Single-residue variants of a minibinder against a SiaC family protein

The starting design was a 63-residue helical minibinder that could not be placed on its target with any confidence. That target was a SiaC family regulatory phosphoprotein domain-containing protein from Cytophagales, and the sequence used may represent just one domain. All structures and binding effects described here were computed, and none was measured.

Target sequence: MENFVIANQRNLTFPQVYLDVDSGKCQIAGNSYMENAPDFYRPILDWITQYIDQYQGELFWDFNLDYYNSCSKKMLIMIVKKLCNYKSSGGNAAIQWYYYPEDQTMLEDVEDLKMFTKISIKTIAHKTGRLALRMPPPNLPNINC

Starting design: MPKLSKQEYRALSRILAVMIEGADSLEEALEEFREQLKEAGIDDEEIFQKIKEIALKILKERQ

Modelled complex:
Amino acid sequence: MENFVIANQRNLTFPQVYLDVDSGKCQIAGNSYMENAPDFYRPILDWITQYIDQYQGELFWDFNLDYYNSCSKKMLIMIVKKLCNYKSSGGNAAIQWYYYPEDQTMLEDVEDLKMFTKISIKTIAHKTGRLALRMPPPNLPNINC
Amino acid sequence: MPKLSKQEYRALSRILAVMIEGADSLEEALEEFREQLKEAGIDDEEIFQKIKEIALKILKERQ
């Protein structure tokens, strides 16, 4: 299997993605505002399944998101659930989640995930606040996924 | 019988609401959620039904 990389995006609605086969180090970073989140995230979910099936390796996940819409949130939950299921089966999985201190909604979302999955998620507050580089989130409708 | 806190009920109900929206069927989402609760040590039908009730109310209020 190959690394999974989404980089050099001109579309600010899609996050950067780097999933590394050799180390199991995975990152999703930036903004996630797309309307069809399942289409964007399904290959990522498939990559995790294939990685576990082929290697049974360690998975280290780093979430460094500035914004996400409700449809993306559904897919992020699915990723965390896959990692939780892997850990419950004897696998080694760890999650780090960056947040801006002024974004209490994101911190609440992560706390909800911790209660639901019982997987340890290390929350890391950004030292430099997003307020200095303010960009309002796009006004995107909630869509059924 | 252990009780969940108000915060725990809200958190789990928000997660279930998101899972229902992202699933092909309500029944699939509910079964997946129920199994996850059992793995987390919550194997109580009354707790599950209360979370389901709150989650469905959240979804109805979004309409």

Each variant carried one edit to the binder and was compared with the parent sequence, the best design up to that point.

(1) Q36M ranked better than the starting design and became the parent sequence. The binder now took up a defined pose, with M36, in its second helix, packed against target I77, K81 and F116. Methionine is flexible and nonpolar, so it probably suited these hydrophobic side chains and the lysine's aliphatic stem better than the glutamine amide had.

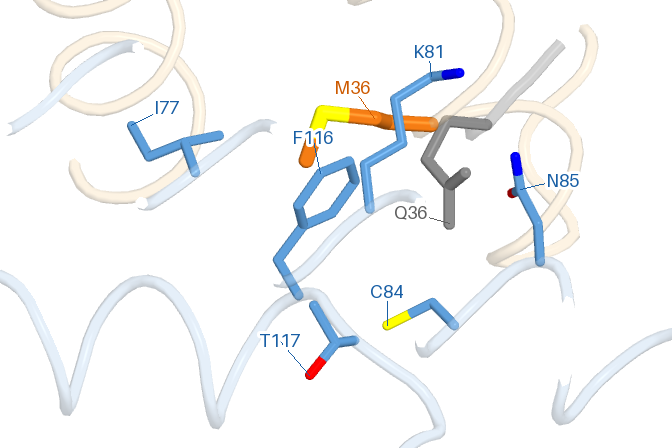
Q36M near target I77, K81 and F116, with the old side chain in gray, the new one in orange and target residues in blue. The close-ups each come from a single predicted structure, whose polar contacts are dashed; the discussion ignores those that don't recur across predictions.

(2) A11Y ranked far lower and was discarded. In the binder's first helix, A11 had rested against target D112 and M115, whereas the tyrosine variant had no reliable pose. The likely explanation was that a large aromatic ring could not fit where the helix lay so close to the target.

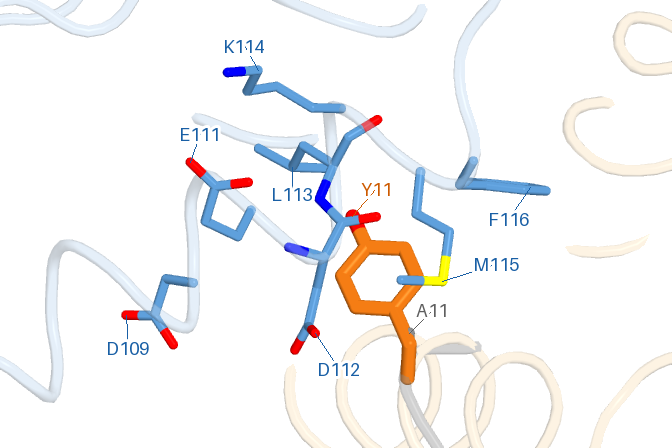
A11Y laid onto the parent sequence's pose, with target residues including D112, M115 and F116.

(3) With L12I, the design was predicted to bind far better, and the edit was carried forward. Both side chains packed from the first helix against target F116, so the contacts alone did not explain the gain. Isoleucine branches closer to the backbone than leucine, and that shape may have fitted the aromatic ring more snugly.

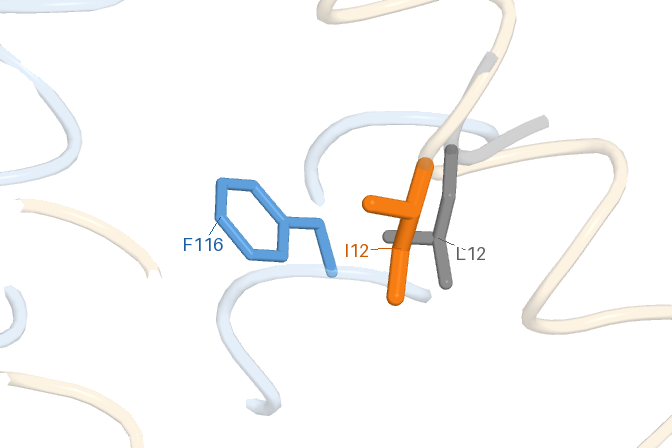
L12I beside target F116.

(4) The reversion M36Q ranked far worse, so methionine stayed. Glutamine still reached target K81 and F116, but the surrounding interface shifted. Binder V18 and M19 met target K74, while A23 lost its contact there and E32 its salt bridge; at target F116, binder F33 replaced L37. Together with the first variant, this suggested that a nonpolar side chain at position 36 helped to seat the binder.

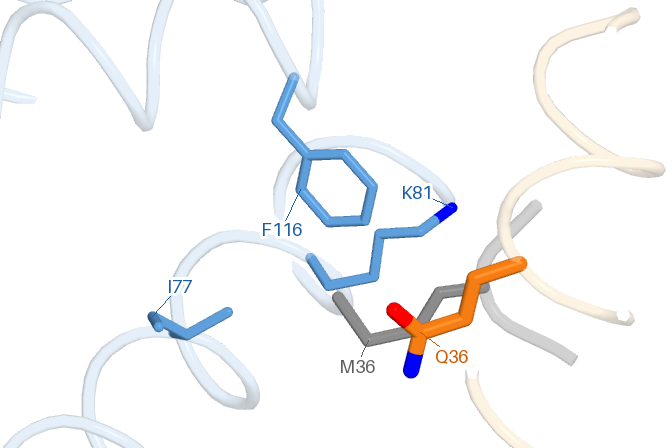
M36Q with target I77, K81 and F116.

(5) E32D ranked lower and was not kept. The shorter aspartate, in the second helix, preserved the salt bridge to target K74 and added packing against target M78. Elsewhere, binder E28 also paired with K74, M19 met target I77 and F33 met target F116, but binder E39 lost its salt bridge to target K81. Reaching K74 with a shorter side chain may have pulled the helix into a less favorable position.

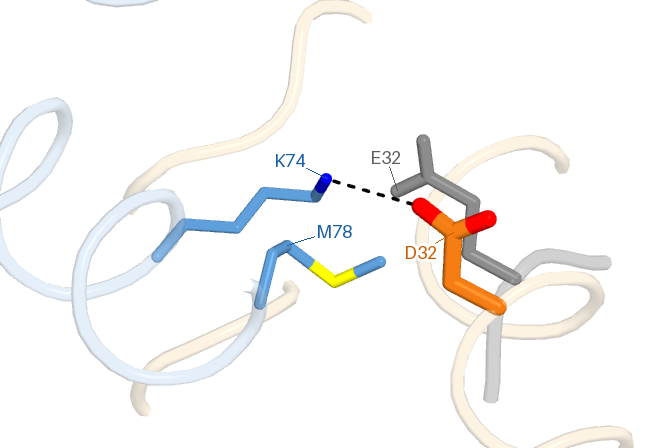
E32D next to target K74 and M78.

(6) A40S ranked higher and joined Q36M and L12I in the parent sequence. Alanine at this second-helix position had only grazed target K81, whereas the serine hydroxyl formed a hydrogen bond to it. Gaining a polar partner for the lysine with little added bulk apparently outweighed two losses: the packing of binder L37 on target F116 and the salt bridge from binder E39 to K81.

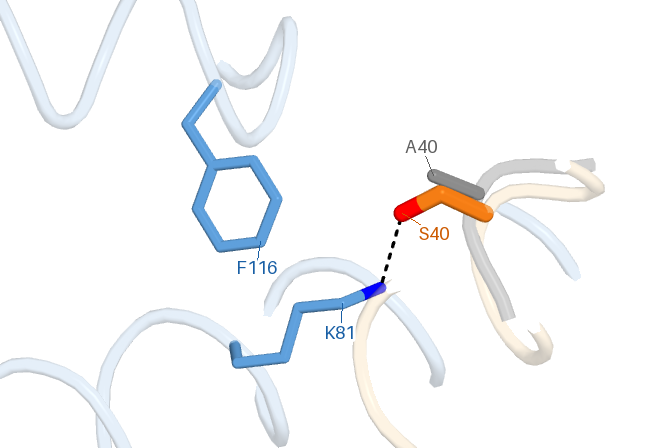
A40S near target K81 and F116.

(7) R34K left the ranking essentially unchanged, and arginine was retained. Neither residue made a persistent contact with the target from this point in the second helix. An exchange that preserved positive charge away from the interface presumably had little to act on.

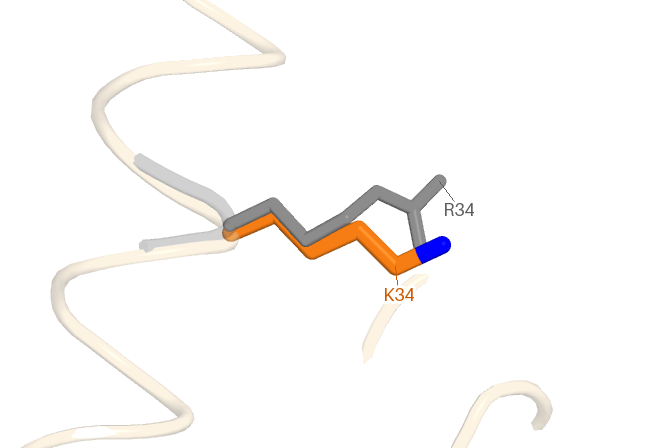
R34K, with no target residue near enough to be drawn.

(8) Q7E ranked about level with the parent sequence and was not adopted. In the first helix, glutamine had brushed target M115, and glutamate packed against it more fully. Methionine offers no complementary charge to a carboxylate, which may be why the closer contact brought no clear benefit.

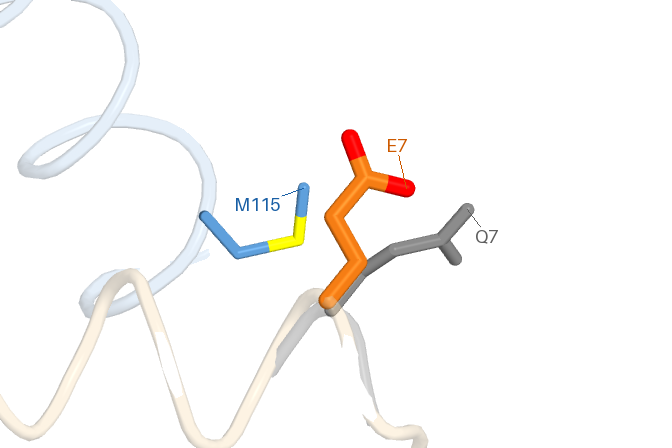
Q7E beside target M115.

(9) A23G was predicted to bind far worse and was dropped. A23, in the loop after the first helix, had packed against target K74; glycine gave this up and only skimmed target C145. Binder V18 and D24 engaged K74 instead, and A11 reached target F116. However, the first helix lost the salt bridge from E8 to target K118, along with the packing of R14 on target D112 and of I15 on target I77. Removing the methyl group and loosening the backbone may therefore have disturbed the seating of the whole helix.

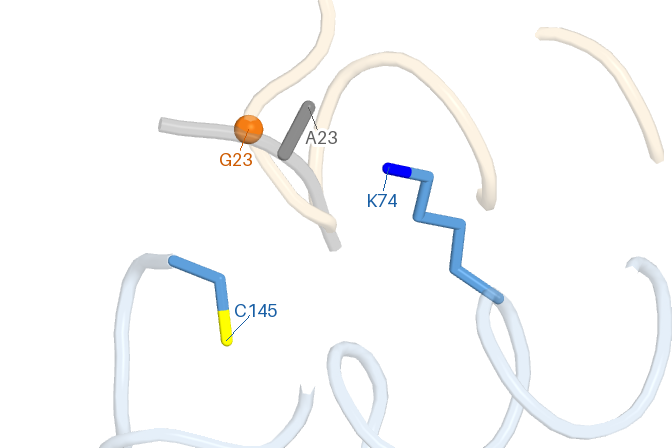
A23G with target K74 and C145.

(10) For D24E the ranking barely moved, and the parent sequence stood. This loop residue had no lasting contact with the target as either aspartate or glutamate. Unlike its neighbor A23, it seemed to contribute little to the interface, at least while it stayed acidic.

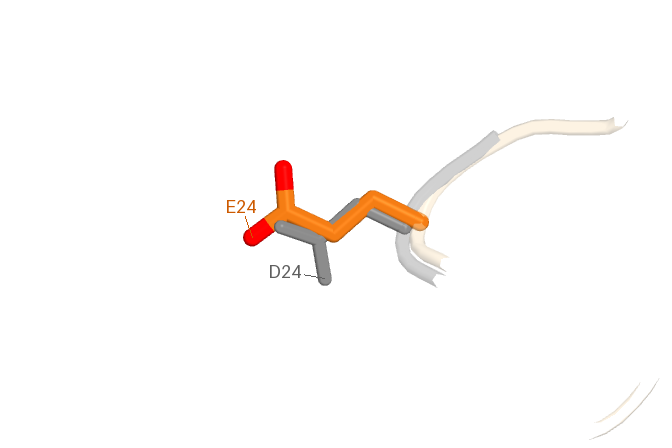
D24E, with no target residue within drawing range.

(11) G22F ranked worse and was set aside. At the end of the first helix, glycine had lightly touched target S70, C71 and K74. Phenylalanine packed against target S70, C71, N144 and C145 and made a backbone hydrogen bond to K74. Further contacts appeared at binder Q7, V18 and M36, but binder E8, R14 and A23 lost their packing on target M115, D112 and K74, respectively. The ring appeared to gain its new surface by displacing more useful contacts.

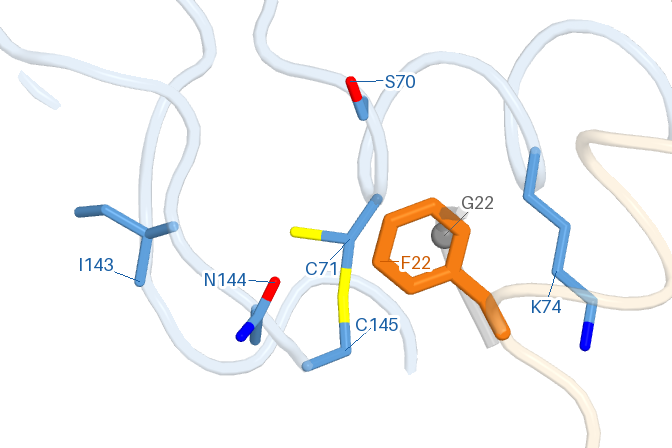
G22F among target residues including S70, C71, K74, N144 and C145.

(12) A11S ranked much like the parent sequence, which kept its alanine. Serine preserved the packing against target D112 and M115 and added a hydrogen bond to D112, perhaps gaining no more than it cost to strip water from the polar groups. Set beside A11Y, this pointed to small size as the main requirement at position 11.

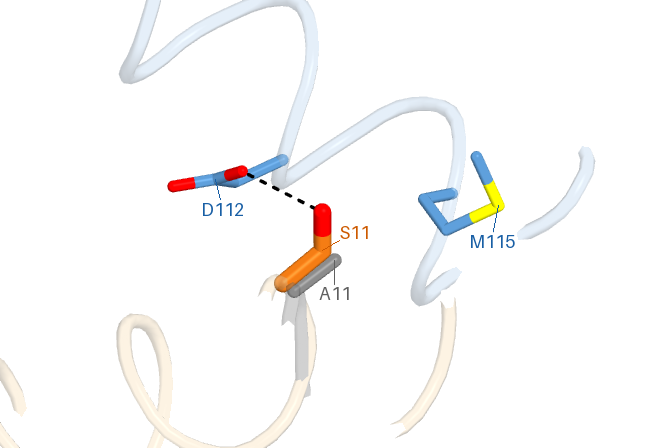
A11S against target D112 and M115.

(13) M19R ranked far lower and was rejected. M19, in the first helix, had made only glancing contact with target K74 and I77, yet the arginine variant could not be docked with confidence. A positive charge between a lysine and a nonpolar patch was probably unfavorable, although an effect on the binder's own packing could not be excluded.

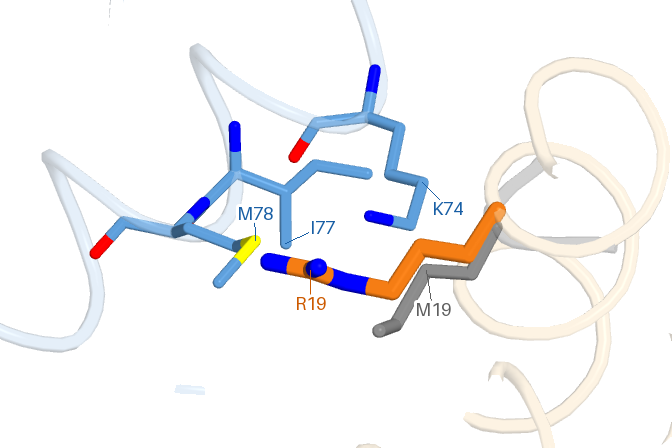
M19R superimposed on the parent sequence's pose, near target K74, I77 and M78.

(14) E32Q made no appreciable difference to the ranking, so glutamate remained. The salt bridge to target K74 became a hydrogen bond from a neutral side chain of the same length. Since the charged but shorter aspartate had ranked worse, reach seemed to matter more than charge at this position.

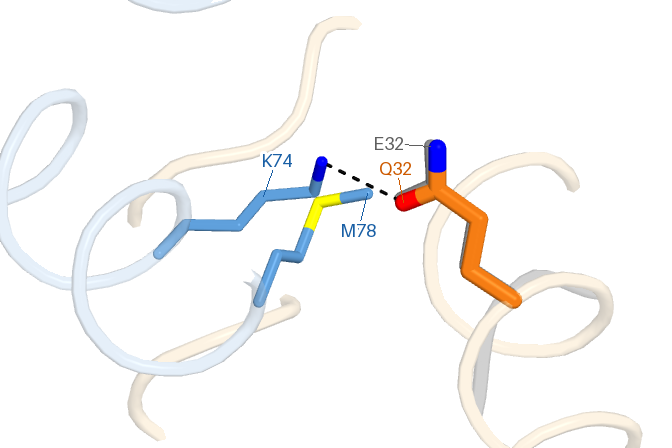
E32Q next to target K74 and M78.

(15) R14T was predicted to bind worse and was not carried forward. From the first helix, R14 had both packed against target D112 and formed a salt bridge with it. Threonine kept only the packing, so the lost charge pair was the likely cause. The poorer helix-forming tendency of threonine may also have contributed.

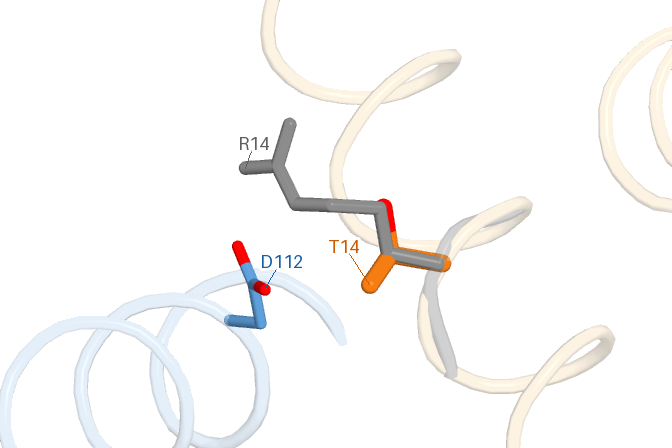
R14T beside target D112.

(16) S40M ranked below the parent sequence, and serine was kept. Methionine exchanged the hydrogen bond to target K81 for packing against K81 and F116. Binder E39 regained its salt bridge to K81 but lost its packing on target N85, and binder Q7 settled against target M115. As both alanine and methionine ranked below serine, a small hydrogen-bonding group appeared to suit this site better than nonpolar contact.

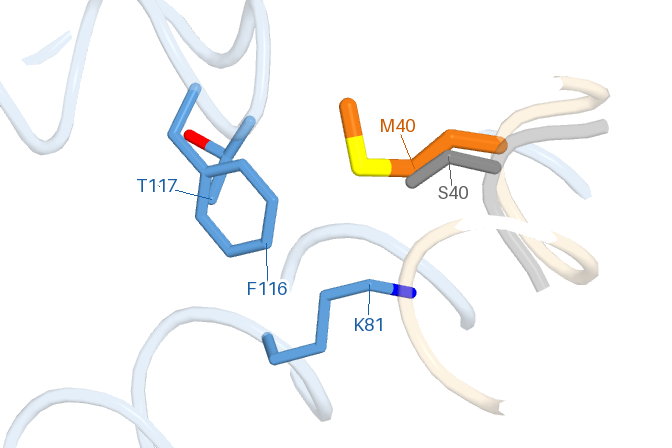
S40M with target K81, F116 and T117.

The best design overall was L12I+Q36M+A40S. It ranked far better than the starting design, and its interface was predicted with confidence.

Final design: MPKLSKQEYRAISRILAVMIEGADSLEEALEEFREMLKESGIDDEEIFQKIKEIALKILKERQ

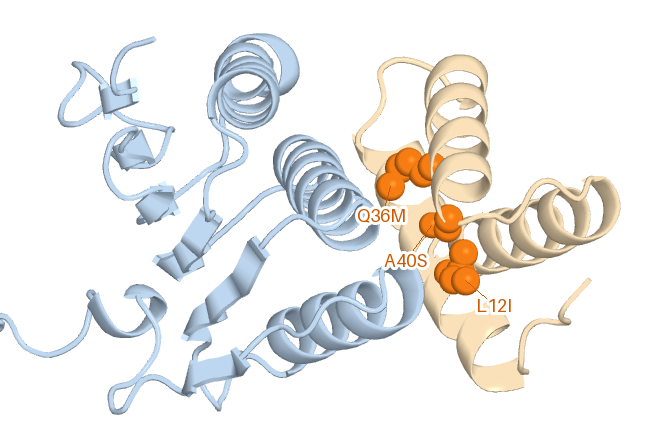
The final complex, with the target in pale blue, the binder in pale orange and the side chains that differ from the start as orange spheres.

The predictions favored a binder that covered the target's nonpolar patch around I77, L113, M115 and F116 with aliphatic side chains. Isoleucine was preferred to leucine at binder position 12, and methionine to glutamine at 36, both against target F116. Binder I15 and V18 extended this surface, I15 on target I77, D112, L113 and F116 and V18 on target K73 and I77, although neither was edited.

Around that patch, the models favored polar partners of suitable length: arginine at binder position 14 for target D112, glutamate or glutamine at 32 for target K74, and serine at 40 for target K81. Binder E8 also paired with target K118, and E39 hydrogen-bonded to target N85, but these were not tested directly. Close approaches called for small residues, namely alanine or serine at binder position 11, glycine at 22 and alanine at 23. Conservative exchanges at 7, 24 and 34 mattered little.

The predictions argued against aromatic bulk at binder positions 11 and 22, arginine at 19, glycine at 23, shorter side chains at 14 and 32, and methionine at 40. Extra contacts did not in themselves improve predicted binding, particularly when they came at the expense of existing ones.